Student: The target is the small ribosomal subunit protein bS6, and the binder is a 64-residue minibinder. Which surface of the target does the binder cover?
Target sequence: MLPRRHFVRSYETIVVLDAGLEEEPIEQEVNAIEQIITSHSSGEMVDTERWGNRKLSYEMNDKRQGYYTLFRFNSEPDVLDELTRAFKLNENVLRHIIKRVKQHQVANQIEADKQKTEGKES
Starting binder: MSEKERRAKIEQILMLPPEAIREIVKNFKGFKLFESGDNWTLIIEDDNLEKLFKALDKYLEENQ

The predicted pose of the binder on its target:
């Protein structure tokens, strides 16, 4: 318990959704991913950047497309298990890369300001 | 490498089928690949990304 609560990390994940979905279901999927992150104990969204429809294959005859969204967030690592589990159960998530990054410039600023305003000194 | 170039490389990787990404990452430790049918998830640390990009370039050259 104690060591895990102090392991907040910065992550980026790019999620590829089935572009055959209509606009409203795509927005629902993006919101659901954000909710998984923010509902986790230490999860905090930093940014959500929609790349839109892009190719999903190198083959010229394959016209499949995915809807690409980049999520930047801070969390304990166990959110990755929850995200991975949710994506395995969701047939609309076609591809998914999660990478740990150094700290986001915006995330670092938010965390610093948050600590200042909370006034926690020990 | 610029952030724009990194994004383009990540985009290229995301277009790959599971058998291709499996071949690309098989020789590296520090990647976790989960496959489900034609779908996949890759977990990577930031400092392994350039190794991944080099492996992608090699894979594409060998499989053109």
């Amino acid at each position: 318990m104690l060591p895990r609560r102090h392991f907040v990390r910065s992550y980026e994940t790019i999620v590829v959704l089935d572009a055959g979905l209509e606009e409203e279901p795509i927005e629902q999927e993006v919101n659901a991913i954000e909710q998984i992150i923010t509902s986790h104990s230490s999860g905090e969204m930093v940014d959500t950047e929609r790349w839109g429809n892009r190719k999903l294959s190198y083959e010229m005859n394959d016209k499949r497309q995915g809807y690409y969204t980049l999520f930047r967030f801070n969390s304990e690592p166990d959110v990755l298990d929850e995200l991975t589990r949710a994506f395995k159960l969701n047939e609309n998530v076609l591809r998914h890369i999660i990478k740990r990054v150094k700290q986001h410039q915006v995330a670092n600023q938010i965390e610093a300001d948050k600590q200042k305003t909370e006034g926690k000194e020990s | 490498m610029s952030e724009k170039e990194r994004r383009a490389k990540i985009e290229q990787i995301l277009m790959l089928p599971p058998e291709a990404i499996r071949e690309i990452v098989k020789n590296f430790k520090g990647f976790k690949l989960f496959e489900s049918g034609d779908n996949w998830t890759l977990i990577i640390e930031d400092d392994n990304l350039e190794k991944l990009f080099k492996a992608l370039d090699k894979y594409l050259e060998e499989n053109q």

Tutor: It covers one face of the target's sheet. The binder's second strand runs along the target's edge strand, Leu94 to Arg100, and pairs with it backbone to backbone. The binder's first helix lies over a greasy patch made by the target's Ile14, Val16, Tyr68 and Ile97. Around that patch sit the target's Glu49, Trp51 and Arg54, the loop at Tyr58, and many basic residues, including Arg72, Lys99, Arg100 and Lys102. Structures and outcomes alike are computed here: a model's judgement, not a laboratory assay, settles each one.

Student: Take three edits together: leucine 14 to phenylalanine and methionine 15 to tyrosine in the first helix, and leucine 42 to valine in the second strand. Leu14 lies on the target's Ile14, Val16, Tyr68 and Ile97, Met15 covers Lys55 to Tyr58, and Leu42 pairs through its backbone with His96 and Ile98. Is the variant predicted to gain or lose affinity?

Tutor: It loses affinity, by a large predicted margin, so the starting design stays the best. Phe14 keeps its neighbours and adds Arg95 and His96, while Tyr15 gives up the target's Tyr58. Val42 keeps its backbone pairing. Contacts alone don't explain so large a fall; perhaps the bulkier ring at 14 fits poorly.

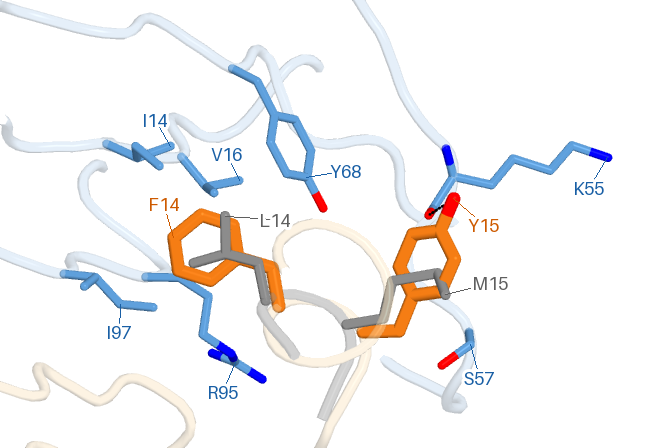
Close-up of leucine 14 to phenylalanine and methionine 15 to tyrosine, with the old side chains gray, the new ones orange and the target's Ile14, Val16, Lys55, Ser57, Tyr68, Arg95 and Ile97 blue. Only one of the repeated predictions is pictured each time, with dashes for its possible hydrogen bonds; a bond that most other predictions lack is treated as absent in the text.

Student: Next, arginine 6 to glutamate and glutamate 11 to isoleucine, both in the first helix. Arg6 has no steady contact, and Glu11 forms a salt bridge with the target's Arg54. Is the interaction likely to be reinforced?

Tutor: Yes, likely reinforced, by a plain predicted margin. Both edits are carried forward in the new best design so far. Glu6 now forms a salt bridge with the target's Lys99, despite having the target's Glu12 nearby, and Ile11 rests on Trp51 and Arg54. A negative charge facing Lys99 is a plausible reason, though the two edits aren't separated.

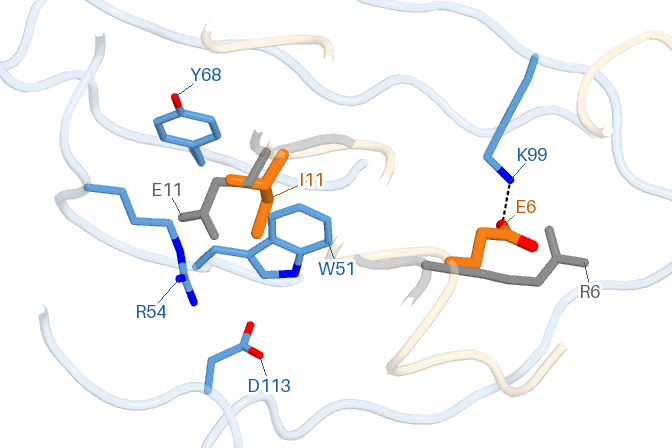
Close-up of glutamate 11 to isoleucine and arginine 6 to glutamate, with the target's Trp51, Arg54, Tyr68, Lys99 and Asp113.

Student: Now isoleucine 11 to leucine, tryptophan 40 to isoleucine and aspartate 47 to glutamine. Ile11 touches Trp51 and Arg54. Trp40, in the second strand, pairs with Leu94 and His96 and covers Arg95 and Ile97. Asp47, in the third helix, only grazes Lys102. True or false: this variant is predicted to outperform the best design so far?

Tutor: False, it underperforms by a large predicted margin, and the best design so far stands. Leu11 trades Trp51 for Tyr68, Ile40 loses the pairing with Leu94 and the contact with Ile97, and Gln47 touches nothing steadily. The smaller, non-aromatic side chain at 40 probably covers less of the target's strand.

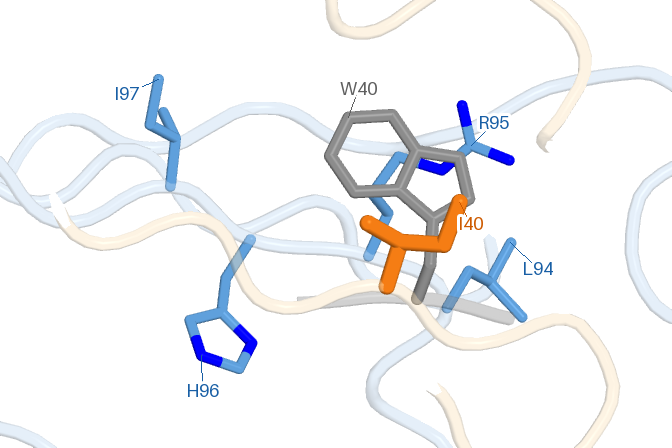
Close-up of tryptophan 40 to isoleucine, with the target's Leu94, Arg95, His96 and Ile97.

Student: What would you expect from glutamate 6 to tyrosine, aspartate 38 to leucine and leucine 42 to isoleucine? Glu6 holds Lys99, Asp38 in a loop forms salt bridges with Arg64 and Arg95, and Leu42 pairs with His96 and Ile98 while touching Ile97.

Tutor: They probably weaken predicted binding, and by a lot, so none is kept. Tyr6 still reaches Lys99, now through a hydrogen bond, but Leu38 has only a slight contact with Arg95. Ile42 keeps its pairing and loses Ile97. Removing two acids that face basic target residues is a likely cost.

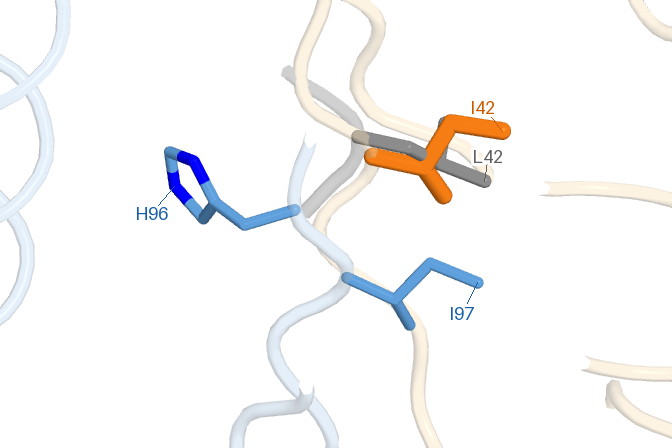
Close-up of leucine 42 to isoleucine, with the target's His96 and Ile97.

Student: Then phenylalanine 34 to methionine in the first strand, glutamate 45 to aspartate at the end of the second, and aspartate 46 to glutamate in the third helix. Phe34 touches the target's Thr84, Glu45 has no steady contact, and Asp46 just reaches Arg100. Do these edits weaken the predicted interaction?

Tutor: No, the predicted interaction plainly tightens, and all three edits are carried forward in the new best design so far. Met34 stays on Thr84, and Asp45 forms a salt bridge with Arg100. Glu46 pairs with Arg100 through its backbone and reaches Val101 and Lys102, while the unchanged Asp47 now bridges to Lys102. Asp38 loses its salt bridges. Better-placed acids at this basic end may explain the gain, but the edits came together.

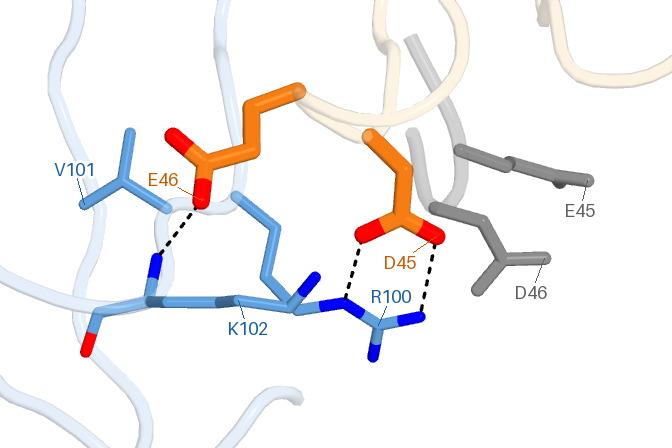
Close-up of aspartate 46 to glutamate and glutamate 45 to aspartate, with the old binder laid onto the new pose and the target's Arg100, Val101 and Lys102.

Student: Consider glutamate 3 to tryptophan in the first helix with asparagine 39 to phenylalanine in the second strand. Glu3 bridges to Arg72 and touches Gln105; Asn39 hydrogen-bonds to the backbone of Val93 and touches Leu94. Does the variant gain or lose predicted affinity?

Tutor: Neither; predicted affinity is about unchanged, and the best design so far is kept. Trp3 moves to the target's Trp51 and Leu70, and Phe39 spreads over Phe87, Lys88, Val93 and His96. New greasy contacts may offset the lost polar ones.

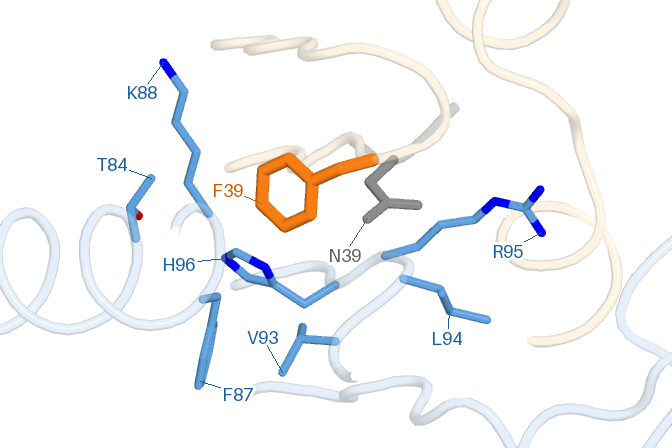
Close-up of asparagine 39 to phenylalanine, with the target's Thr84, Phe87, Lys88, Val93, Leu94, Arg95 and His96.

Student: What about isoleucine 10 to methionine, methionine 15 to phenylalanine and leucine 42 to valine? Ile10 sits on the target's Ile14 and Ile97, Met15 on Lys55 to Tyr58, and Leu42 pairs with His96 and Ile98. Is the interaction likely to be reinforced?

Tutor: No, likely undermined, by a large predicted margin, so these edits are dropped. The model doesn't settle on a reliable placement for this variant, so its new contacts can't be read. A stiff ring at 15 may suit the loop less well than flexible methionine, but that is only a guess.

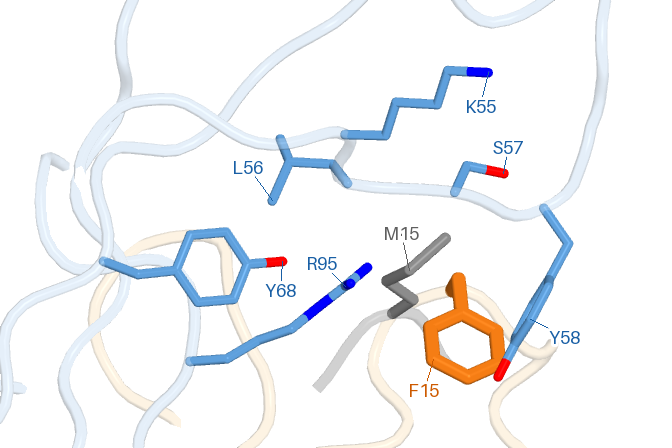
Close-up of methionine 15 to phenylalanine, with the variant laid onto the earlier design's pose and the target's Lys55, Leu56, Ser57, Tyr58, Tyr68 and Arg95.

Student: True or false: glutamine 12 to serine, leucine 16 to valine and glutamate 46 to phenylalanine would beat the best design so far? Gln12 hydrogen-bonds through its backbone to Tyr58, Leu16 touches Tyr58, and Glu46 holds Arg100 to Lys102.

Tutor: False, it is predicted to do far worse, and the best design so far stays. Ser12 and Val16 keep Tyr58, and Phe46 still covers Arg100 to Lys102. What disappears is the side-chain hydrogen bond to Lys102's backbone and Asp47's salt bridge with Lys102. Losing an acid in this basic corner probably hurts.

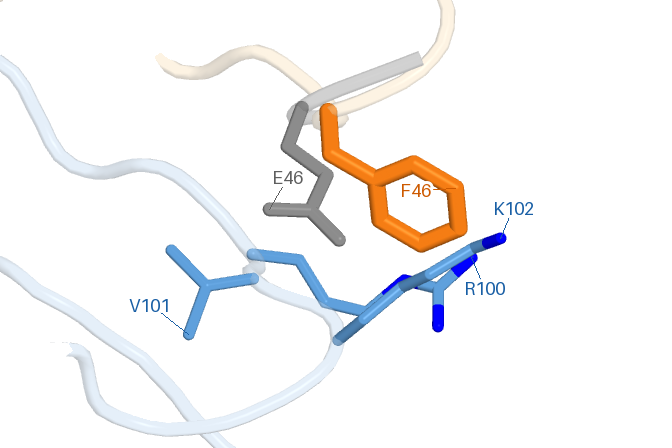
Close-up of glutamate 46 to phenylalanine, with the target's Arg100, Val101 and Lys102.

Student: What would you expect from isoleucine 11 to valine, leucine 14 to isoleucine and aspartate 47 to glutamate? Ile11 touches Trp51 and Arg54, Leu14 fills the greasy patch, and Asp47 bridges to Lys102.

Tutor: They probably weaken binding, with a large predicted loss, and aren't adopted. Val11 touches only Tyr68, Ile14 keeps most of its contacts but loses His96, and Glu47 loses its salt bridge. The shorter valine probably leaves Trp51 and Arg54 less covered.

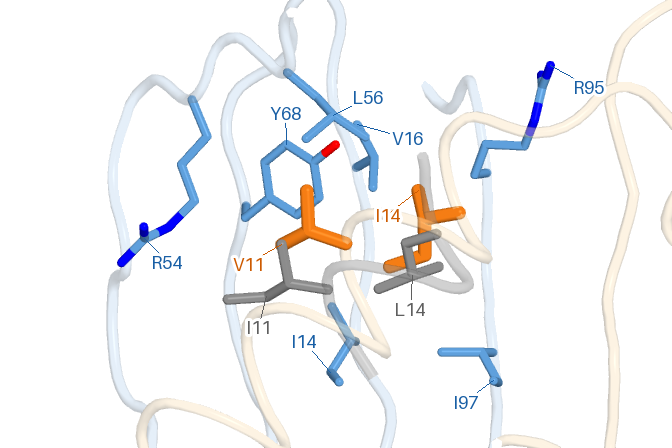
Close-up of leucine 14 to isoleucine and isoleucine 11 to valine, with the target's Ile14, Val16, Arg54, Leu56, Tyr68, Arg95 and Ile97.

Student: Do glutamine 12 to methionine, tryptophan 40 to valine and isoleucine 43 to phenylalanine weaken the predicted interaction? Gln12 holds Tyr58 through its backbone, Trp40 covers Arg95 and Ile97, and Ile43, also in the second strand, touches Ile98.

Tutor: Yes, they weaken it greatly in the predictions, so the best design so far is unchanged. Again the placement is too uncertain to read contacts. Valine is much smaller than tryptophan, so lost coverage at 40 is one possible cause.

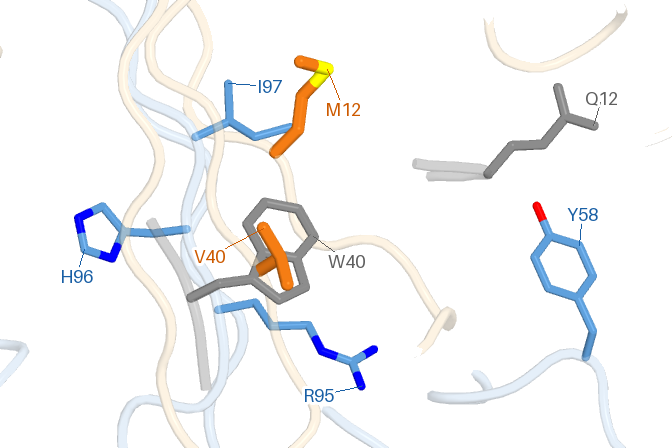
Close-up of tryptophan 40 to valine and glutamine 12 to methionine, with the variant laid onto the earlier design's pose and the target's Tyr58, Arg95, His96 and Ile97.

Student: Aspartate 38 to leucine returns, now with leucine 42 to methionine. Asp38 lies lightly against Leu94 and Arg95, and Leu42 pairs with His96 and Ile98. Is affinity predicted to rise or fall?

Tutor: It falls, by a plain predicted margin, and neither edit is kept. Leu38 gains a backbone hydrogen bond to Arg95, and Met42 keeps its pairing and adds Ile97. These local gains don't explain the loss; removing the acid beside Arg95 may contribute.

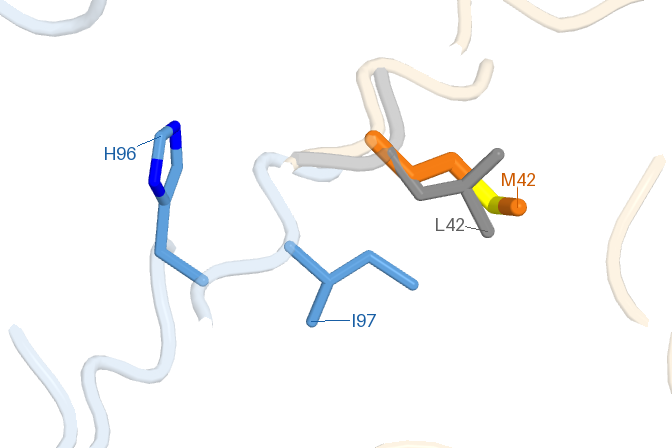
Close-up of leucine 42 to methionine, with the target's His96 and Ile97.

Student: Is the interaction likely to be reinforced by glutamine 12 to tyrosine, leucine 42 to glutamate and leucine 60 to tyrosine? Gln12 holds Tyr58 through its backbone, Leu42 pairs with the edge strand, and Leu60, in the third helix, skims Tyr58.

Tutor: No, likely undermined, with a large predicted drop, so the best design so far remains. Tyr12 and Tyr60 have no steady contact. Glu42 keeps its pairing but lies against greasy Ile97, an unfavourable place for a charge and a likely part of the loss.

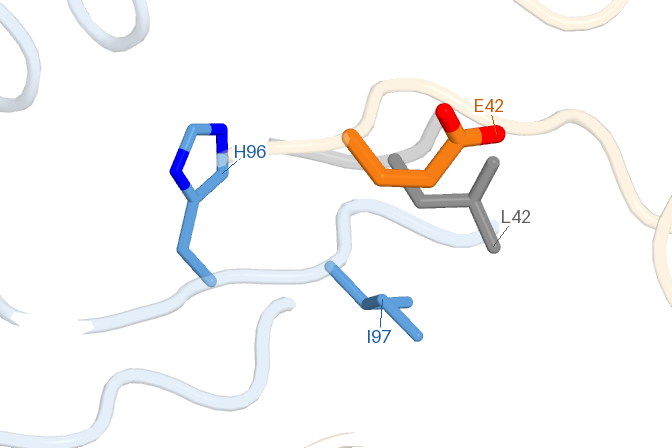
Close-up of leucine 42 to glutamate, with the target's His96 and Ile97.

Student: True or false: arginine 7 to leucine with leucine 42 to glycine is predicted to win? Arg7, in the first helix, bridges to Glu49 and lies on Trp51, with Arg72 close by. Leu42 makes its usual backbone pairs.

Tutor: False, it is predicted to be plainly worse, and both edits are left out. Leu7 stays on Trp51 but cannot form the salt bridge with Glu49, which probably costs something. Gly42 keeps the pairing without a side chain, so the blame remains shared.

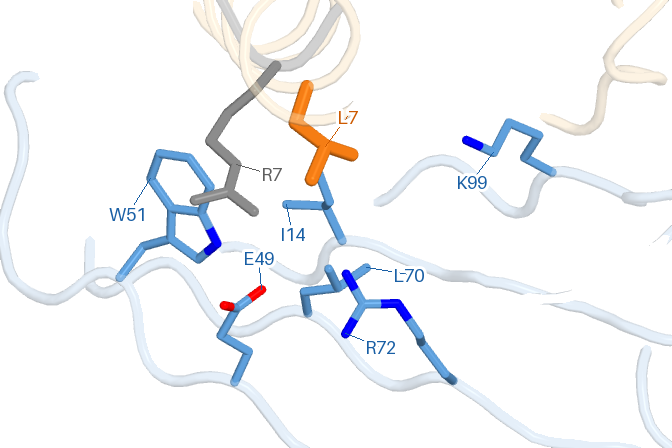
Close-up of arginine 7 to leucine, with the target's Ile14, Glu49, Trp51, Leu70, Arg72 and Lys99.

Student: What should leucine 42 to tyrosine and isoleucine 44 to methionine do? Leu42 pairs with His96 and Ile98; Ile44, farther along the strand, pairs with Ile98 and Arg100 and touches Lys99.

Tutor: They probably weaken binding, by a large predicted margin, and are not carried forward. Both keep their backbone pairs, and Met44 even adds Ile97. The contacts at these positions don't explain the fall; tyrosine may simply be too large or polar for leucine's place.

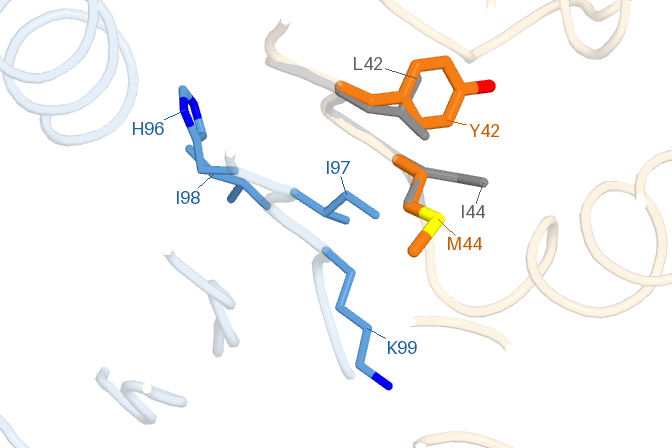
Close-up of isoleucine 44 to methionine and leucine 42 to tyrosine, with the target's His96, Ile97, Ile98 and Lys99.

Student: Do isoleucine 10 to glutamate and leucine 14 to tryptophan weaken the predicted interaction? Ile10 sits on Ile14 and Ile97, and Leu14 covers the greasy patch and reaches Arg95 and His96.

Tutor: Yes, they weaken it severely in the predictions, so the best design so far holds. Glu10 gains a salt bridge with Lys99 but abandons both isoleucines. Trp14 keeps only Ile14 and Ile97. Lost greasy contact probably outweighs the new charge pair.

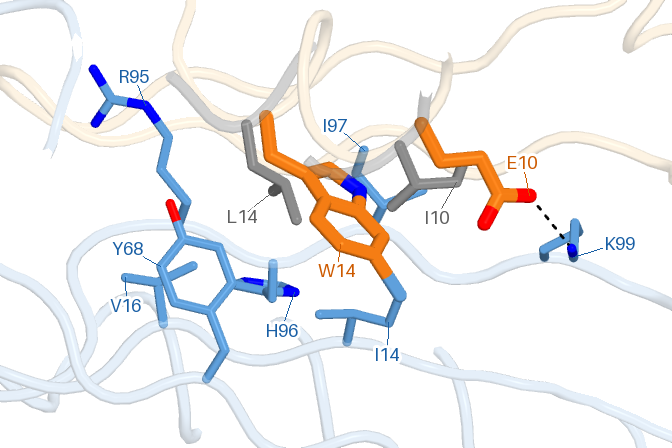
Close-up of leucine 14 to tryptophan and isoleucine 10 to glutamate, with the target's Ile14, Val16, Tyr68, Arg95, His96, Ile97 and Lys99.

Student: Now glutamate 3 to tyrosine and glutamate 46 to aspartate. Glu3 bridges to Arg72, and Glu46 holds Arg100 to Lys102. Is predicted affinity gained or lost?

Tutor: Neither; it is about the same, and the best design so far is retained. Tyr3 hydrogen-bonds to Glu49 and Trp51 and touches Leu70 and Val106. Asp46 keeps Arg100 and Val101 but loses Lys102. Tyrosine's mix of ring and hydroxyl may make up for the lost charge pair.

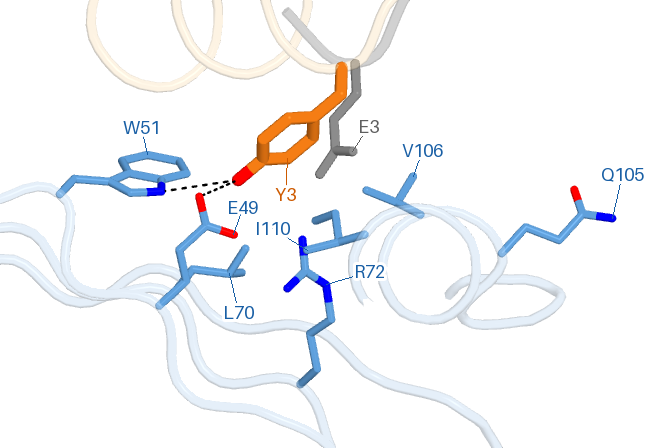
Close-up of glutamate 3 to tyrosine, with the target's Glu49, Trp51, Leu70, Arg72, Gln105, Val106 and Ile110.

Student: Is the interaction likely to be reinforced by glutamine 12 to asparagine and methionine 15 to tyrosine? Gln12 holds Tyr58 through its backbone, and Met15 covers Lys55 to Tyr58.

Tutor: No, likely undermined, by a plain predicted margin, so neither is kept. Asn12 loses Tyr58, and Tyr15 touches only Leu56 and Tyr68. Poorer coverage of the loop is the likely reason.

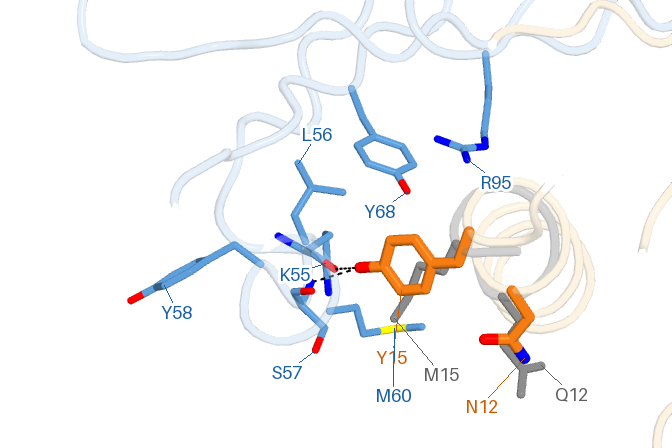
Close-up of methionine 15 to tyrosine and glutamine 12 to asparagine, with the target's Lys55, Leu56, Ser57, Tyr58, Met60, Tyr68 and Arg95.

Student: True or false: glutamate 6 to aspartate with leucine 14 to valine is predicted to do better? Glu6 holds Lys99, and Leu14 fills the greasy patch.

Tutor: False, it is predicted to do far worse, and the best design so far stays. No dependable placement emerges, so contacts can't be compared. Valine is smaller than leucine and may underfill the patch.

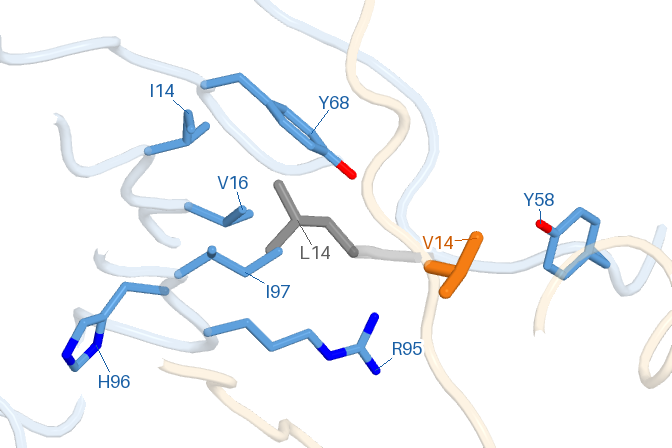
Close-up of leucine 14 to valine, with the variant laid onto the earlier design's pose and the target's Ile14, Val16, Tyr58, Tyr68, Arg95, His96 and Ile97.

Student: And glutamate 6 to isoleucine with leucine 60 to proline? Glu6 bridges to Lys99, and Leu60 skims Tyr58. What would you expect?

Tutor: Probably weaker binding, by a plain predicted margin, and neither edit is adopted. Ile6 and Pro60 both lack steady contacts. Isoleucine has no charge to pair with Lys99, a likely part of the cost.

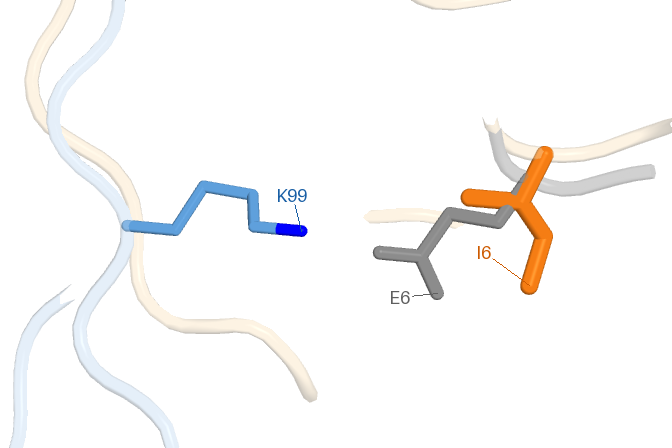
Close-up of glutamate 6 to isoleucine, with the target's Lys99.

Student: Which design is the overall best, then?

Tutor: The one carrying arginine 6 to glutamate, glutamate 11 to isoleucine, phenylalanine 34 to methionine, glutamate 45 to aspartate and aspartate 46 to glutamate. It is predicted to be far better than the start.
Final binder: MSEKEERAKIIQILMLPPEAIREIVKNFKGFKLMESGDNWTLIIDEDNLEKLFKALDKYLEENQ

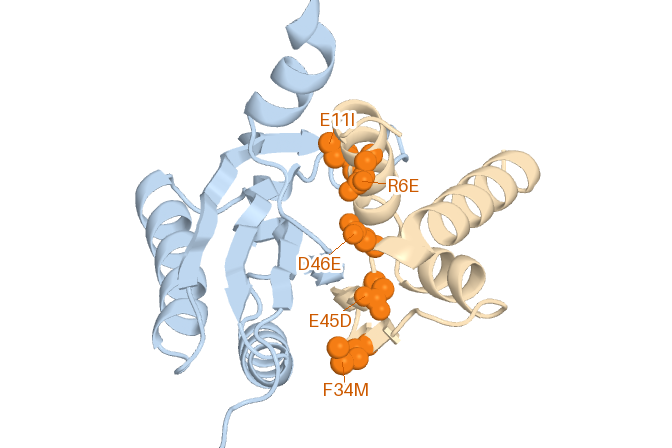
The whole final complex, with the target pale blue, the binder pale orange and the side chains that differ from the start shown as orange spheres.

Student: What does this target want from a binder?

Tutor: The predictions favor a greasy centre with charges matched around it. Leu14 and Ile10 serve the patch at Ile14, Val16, Tyr68 and Ile97; every replacement tried at either position comes with a loss, whether larger, smaller or charged. Ile11 suits Trp51 and Arg54 better than leucine or valine seems to, and Met15 suits the loop at Lys55 to Tyr58 better than an aromatic ring seems to.

Along the edge strand, keep the backbone pairing and Trp40's broad aromatic surface. Keep Leu42 too: all its replacements accompany losses, even when the pairing survives, so its side chain may matter within the binder itself.

At the basic end, acids are favored: Glu6 for Lys99, Asp45 for Arg100, and Glu46 and Asp47 near Lys102. Arg7 answers the acidic Glu49. Positions 3 and 39 look more tolerant, as does aspartate at 46, though each was tested only alongside another edit.

Avoid charge in the greasy centre, small side chains in place of Trp40, and loss of the acids facing Lys99 and Lys102. Since most edits came in groups, treat these as predicted preferences, not isolated effects.